# Substitutions in a minibinder against the heat-labile enterotoxin IIA B chain

A methionine on a target helix, beside a strand available for backbone pairing, marked this site on the B chain of heat-labile enterotoxin IIA from Enterobacteriaceae. Every structure and binding outcome described here was computed rather than measured.

Target sequence: MKLSYISKAYFLFLCVMPSLAYAGPSKSFIDACNATTGKLWSEEYLIKYSADTNTEHNGIYVVSESGGVWRIPGAQYYPDNHIVNEAYKTALIAVMTGMPVSLCATESTTPNEIWSIEIRNK

Starting minibinder, 69 residues: DDHIDGYLSELDRIDGELYLGALFKVGDREEAYNIPIKDLSSEAYDAMIAFLANNNDMDALLRLRRALQ

Predicted starting complex, target first:
């Protein structure tokens, strides 16, 4: 039956996805974050990616299922603007795919600001 | 010339489905959209991706606005 082929392919994908869904942050990401004053969030599922120019706090904001809110700072806060663009792209991909991320970010700002972000599937 | 005084553009996952939320302030008017991304035209989808991947790309933002109208 045609439906059984679709179900089999979907189940095969799902079986692979759970083993690849989340493996935790890479060792290098953990080590880099621990070498800073930043805090590590090891598994966040981003559900909102927002760009806003109508506020005093321009930037890209992300929100997780856990209720966390983070800002990806504008390019003027990094010596190399391409790094900021890569963080935006990573966050955008994470929201679009539903894949979990690890974050290294400030803990005492409002909102907390992302220093680095990693999508990890294994 | 299209002058946009302010904008908000976001992707929001609601019940497992992604929505494009866009608000454009043009003079005294507001133009608001809330559309599942699966329902976007190819032009709107491509412009949305271009703008969200580079928020300084005002040409992409203008293309998005035109494609949503």
């Amino acid at each position: 039956m045609k439906l059984s082929y679709i179900s089999k392919a979907y189940f095969l994908f799902l079986c692979v996805m759970p083993s690849l869904a989340y493996a935790g942050p890479s060792k290098s990401f953990i080590d880099a974050c621990n070498a800073t004053t930043g805090k590590l969030w090891s598994e966040e599922y981003l559900i909102k990616y927002s760009a806003d120019t109508n506020t005093e706090h321009n930037g890209i904001y992300v929100v997780s299922e856990s209720g966390g809110v983070w800002r990806i700072p504008g390019a003027q806060y990094y010596p190399d603007n391409h790094i900021v663009n890569e963080a935006y792209k990573t966050a955008l991909i994470a929201v679009m795919t539903g894949m979990p991320v690890s974050l290294c970010a400030t803990e005492s700002t409002t909102p907390n600001e992302i220093w680095s972000i990693e999508i990890r599937n294994k | 010339d299209d002058h946009i005084d302010g904008y908000l553009s976001e992707l929001d996952r609601i019940d497992g489905e992604l929505y494009l939320g866009a608000l454009f302030k043009v003079g005294d008017r507001e133009e608001a959209y809330n559309i599942p991304i699966k329902d976007l035209s190819s032009e709107a989808y491509d412009a949305m991706i271009a703008f969200l991947a580079n928020n300084n790309d005002m040409d992409a933002l203008l293309r998005l606005r035109r494609a949503l109208q």

The binder's first strand paired with the target from Ile47 to Thr53, while binder Leu11, Leu18, Tyr45 and Ile49 gathered around that methionine, Met96.

## Step 1: Y7F+E10K+N55R

Binder Tyr7 lay against target Thr53, binder Glu10 bonded to target Lys48 and Ser50, and binder Asn55 touched target Ile60. The variant was predicted to bind far less strongly than the starting design, which remained the running best. It could not be placed reliably on the target. Repulsion between the new lysine and target Lys48 was a plausible cause, though E10K was not tested alone.

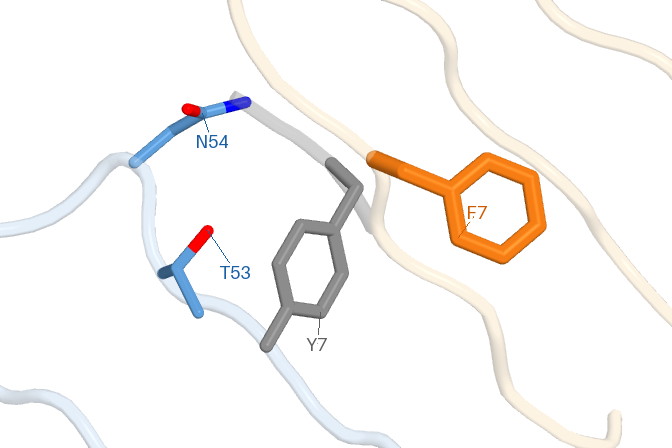
Y7F overlaid on the starting pose, with the old side chain gray, the new one orange, and target Thr53 and Asn54 blue. These views use one predicted model apiece and draw its polar contacts as dashes; only those that persist from model to model count as bonds in the text.

## Step 2: L11V

Binder Leu11 paired its backbone with target Tyr49 and leaned on Met96. In the model, L11V greatly enhanced binding, and it was carried forward. Valine kept the pairing and rested against target Val95. Its beta-branched side chain, which forks next to the backbone, probably favored the extended strand shape.

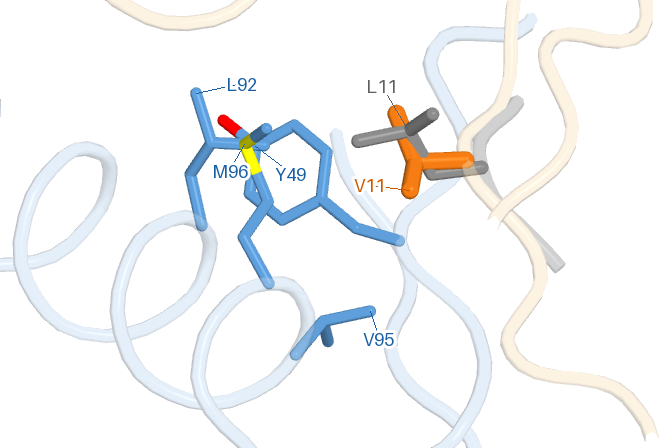
L11V near target Tyr49, Leu92, Val95 and Met96.

## Step 3: Y7M+S9F+N55S

Binder Tyr7 and Ser9 paired with target Thr53 and Ala51, and binder Asn55 reached target Ile60 from a loop. When these substitutions entered the running best, predicted binding weakened, so they were dropped. Backbone pairing survived, but packing at binder positions 7 and 55 vanished, as did the salt bridge from binder Asp12 to target Lys48. No single substitution could be blamed.

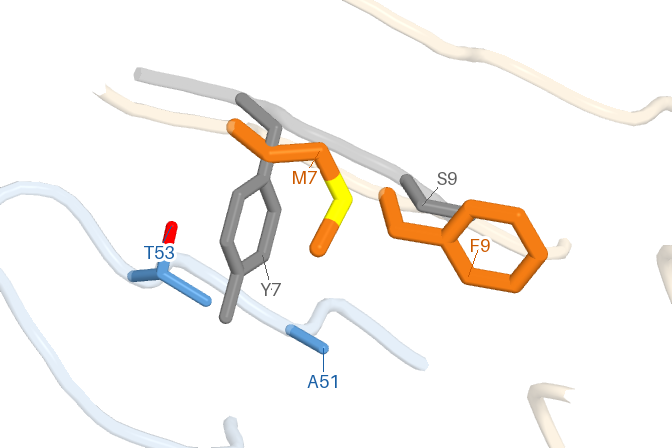
Y7M and S9F beside target Ala51 and Thr53.

## Step 4: E10D

On the binder strand, Glu10 formed a salt bridge with target Lys48 and a hydrogen bond with Ser50. The modelled complex bearing E10D was much looser, and the running best stood. Aspartate kept the salt bridge but lost the hydrogen bond, presumably because it is shorter. Binder Asp12 also lost its bridge to target Lys48.

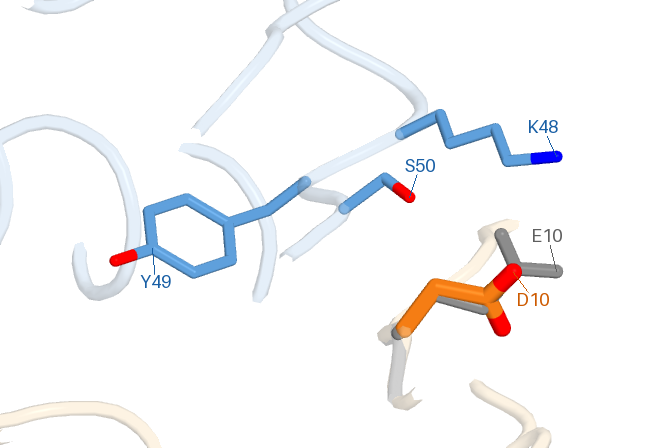
E10D with target Lys48, Tyr49 and Ser50.

## Step 5: E10V

The same glutamate, partner to target Lys48 and Ser50, became valine. This variant was predicted to bind less strongly than the running best and was set aside. Valine touched both residues but could offer neither charge nor a side-chain hydrogen bond. Its penalty was smaller than aspartate's, perhaps because it suited the strand and spared the salt bridge of binder Asp12.

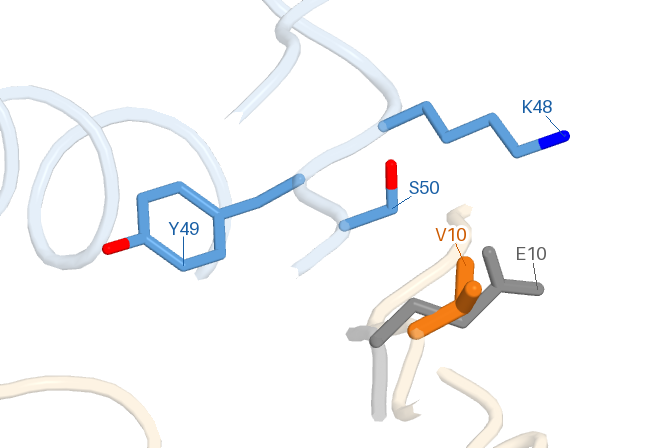
E10V with target Lys48, Tyr49 and Ser50.

## Step 6: S9V

Binder Ser9 met target Ala51 through backbone pairing alone. Once modelled, S9V appeared to enhance binding greatly, and it joined the running best. The pairing was unchanged, while binder Tyr7 gained a hydrogen bond to the backbone of target Asp52, and binder Asn55 met target Thr55. Valine added no contact itself, so it may have worked by steadying the strand.

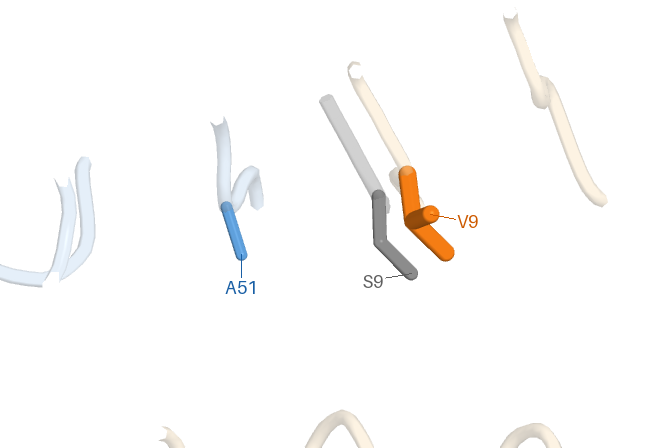
S9V opposite target Ala51.

## Step 7: D12E

Asp12 of the binder strand formed a salt bridge with target Lys48. With D12E introduced, computed binding was essentially unchanged, and the running best kept aspartate. Glutamate made the same contacts, suggesting that either acid could reach the flexible lysine.

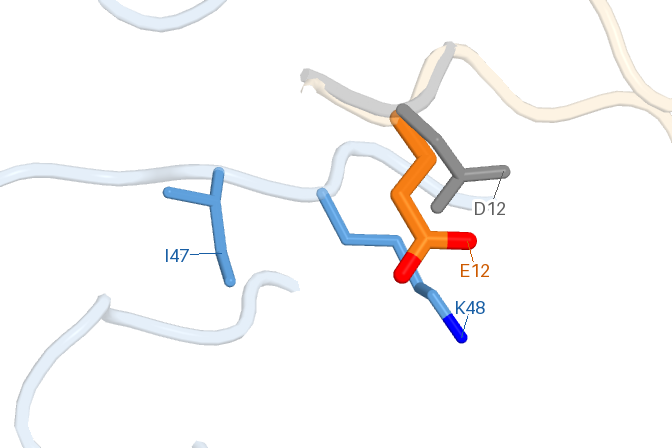
D12E beside target Ile47 and Lys48.

## Step 8: D12T+L52E+N55R

Binder Asp12 engaged target Lys48, Leu52 on the binder helix sat against target Tyr49 and Leu92, and binder Asn55 touched target Thr55. The predicted complex was looser, and the set was discarded. Binder Arg55 gained hydrogen bonds to the backbones of target Asp52 and Gly59. However, binder Thr12 could not form the salt bridge, Glu52 brought charge to a hydrophobic patch, and Val11 lost its hold on target Val95 and Met96. Any of these might have outweighed the gains.

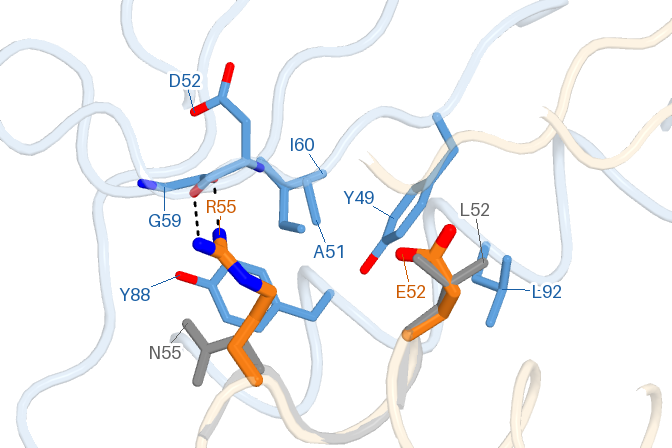
N55R and L52E among target Tyr49, Asp52, Gly59, Ile60 and Leu92.

## Step 9: Y7H+V9N+R13T

Binder Tyr7, Val9 and Arg13 paired with target Thr53, Ala51 and Ile47, and the arginine also bonded to the backbones of target Val95 and Met96. The variant was expected to bind less strongly and was not kept. Pairing persisted, but hydrogen bonds to target Asp52, Val95 and Met96 disappeared. Asparagine's low preference for strands may also have contributed.

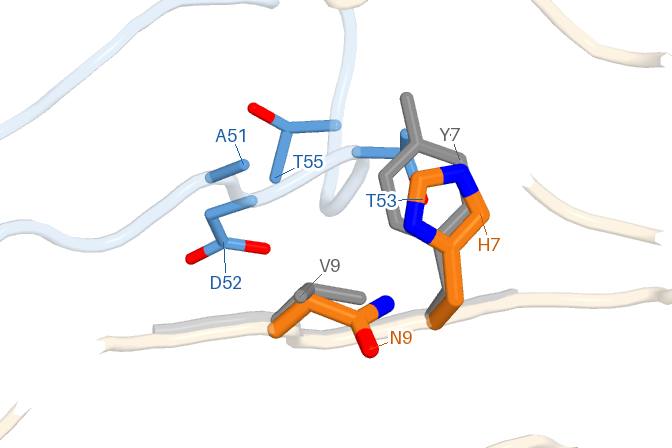
Y7H and V9N near target Ala51, Asp52, Thr53 and Thr55.

## Step 10: D12E+N55P+N56Y

Binder Asp12 bridged to target Lys48, while in the binder loop Asn55 touched target Thr55 and Asn56 grazed target Glu56. The modelled combination appeared to enhance binding and became the running best. Binder Glu12 kept the bridge, and Pro55 settled against target Thr55, Ile60 and Tyr88. Binder Tyr56 covered target Thr55 and Glu56 and hydrogen-bonded to target Tyr88 and the Ala75 backbone. Since D12E alone had been neutral, the loop pair probably supplied the gain.

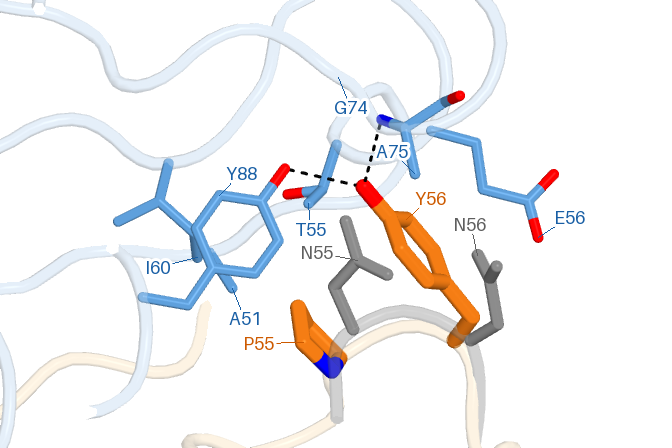
N55P and N56Y with target Thr55, Glu56, Ile60, Ala75 and Tyr88.

## Step 11: M48Y

Met48 on the binder helix only brushed target Met96. Introducing M48Y weakened predicted binding, so methionine stayed. The tyrosine found no lasting contact, while binder Tyr7 lost touch with target Asp52 and binder Val11 with target Met96. The bulky ring may have shifted neighboring packing.

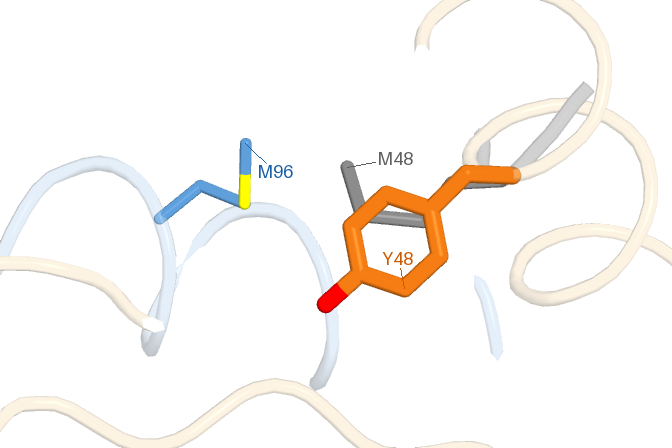
M48Y near target Met96.

## Step 12: Y56D

Binder Tyr56 contacted target Thr55, Glu56, Ala75 and Tyr88. The complex bearing Y56D was predicted to be about as tight as with the running best, which was retained. Aspartate gave up those contacts and sat near the like charge of target Glu56, so contacts did not explain the result. The tyrosine seemed dispensable, pointing indirectly to binder Pro55 in step 10.

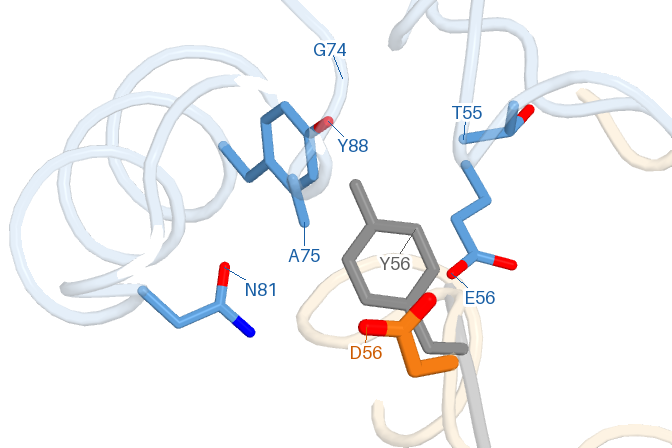
Y56D near target Thr55, Glu56, Ala75 and Tyr88.

## Step 13: A53S

Ala53 on the binder helix lay at the fringe of target Tyr88, Lys89 and Leu92. The variant was computed to bind about as strongly as the running best and was not adopted. Serine touched target Lys89, apparently too minor an addition to matter.

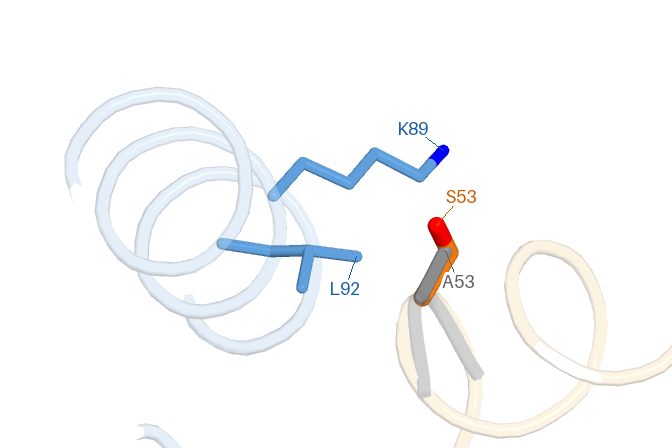
A53S beside target Lys89 and Leu92.

## Step 14: D5T+A53Y+Y56V

Binder Asp5 skimmed target Thr53, binder Ala53 bordered the target helix, and binder Tyr56 bonded to target Ala75 and Tyr88. In the model, the set left binding largely unaffected, and the running best stood. Binder Thr5 stayed marginal, Tyr53 leaned on target Lys89 and Leu92, and binder Val56 touched only target Glu56. These positions were probably tolerant, although opposing effects could have cancelled.

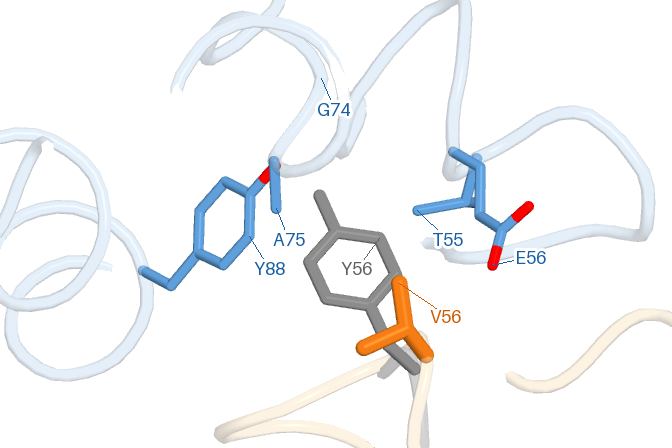
Y56V near target Thr55, Glu56, Ala75 and Tyr88.

## Step 15: R13Y

Binder Arg13 paired with target Ile47 and hydrogen-bonded to the backbones of Val95 and Met96. When R13Y was introduced, predicted binding hardly changed, and arginine stayed. Tyrosine kept the contacts with target Ile47 and both packed against and bonded to Val95, perhaps offsetting lost contacts with Met96. A positive charge seemed unnecessary here.

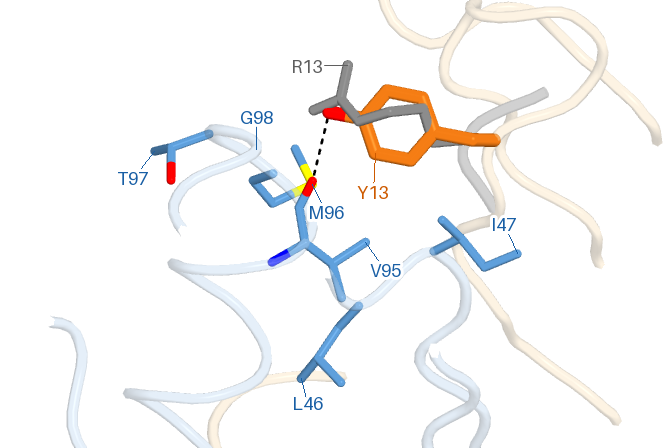
R13Y with target Ile47, Val95 and Met96.

## Step 16: L8I

Leu8 of the binder strand made only glancing contact with target Ser50, Ala51 and Asp52. The modelled complex bearing L8I was about as tight as before, so leucine remained. Isoleucine was equally peripheral, suggesting that beta-branching did not help at every strand position.

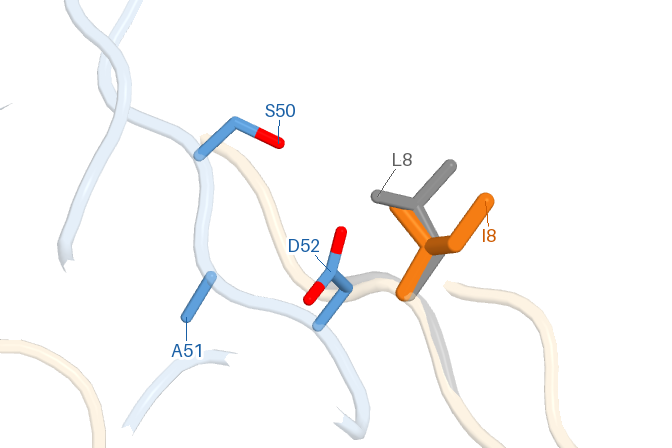
L8I beside target Ser50, Ala51 and Asp52.

## Step 17: V11I

Binder Val11 paired with target Tyr49 and touched Met96. The variant was predicted to bind about as strongly as the running best, and valine was kept. Isoleucine reached both target Val95 and Met96. Its parity with valine, which had outperformed leucine, suggested that branching mattered more than size.

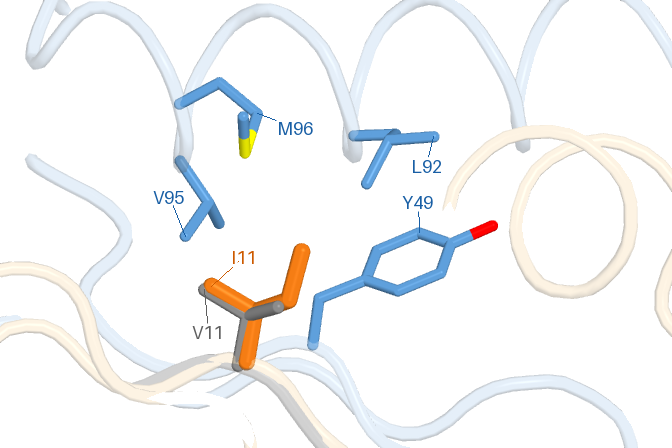
V11I near target Tyr49, Leu92, Val95 and Met96.

## The design carrying S9V+L11V+D12E+N55P+N56Y

The best design overall came from step 10. It had a confidently modelled interface and was predicted to bind far more strongly than the start.

Final sequence: DDHIDGYLVEVERIDGELYLGALFKVGDREEAYNIPIKDLSSEAYDAMIAFLANPYDMDALLRLRRALQ

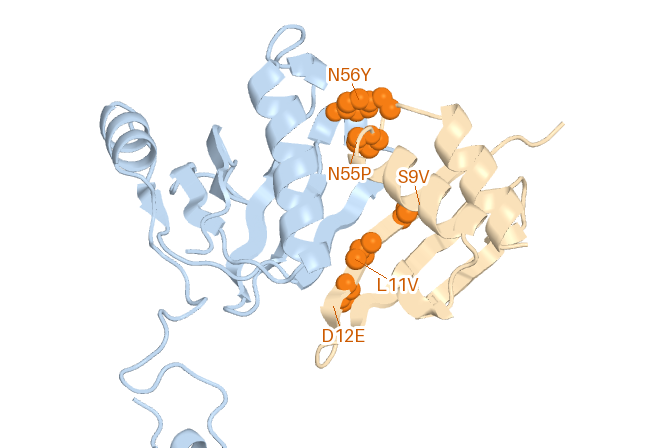
The whole complex, with the target pale blue, the binder pale orange, and side chains differing from the start as orange spheres.

The predictions favored a binder strand paired with target Ile47 to Thr53, carrying valine at position 9 and valine or isoleucine at 11. They preferred glutamate at binder position 10, to reach both target Lys48 and Ser50, and accepted either acid at 12. Binder Tyr7 and Leu52 were worth retaining, though replaced only in combinations, and binder Leu18, Ile37 and Tyr45 gave target Met96 a hydrophobic surround. Proline at binder position 55 probably helped, while positions 8, 13, 53 and 56 tolerated the alternatives tried singly. The predictions argued against shortening or neutralizing binder Glu10, probably against reversing its charge, and against tyrosine at binder position 48.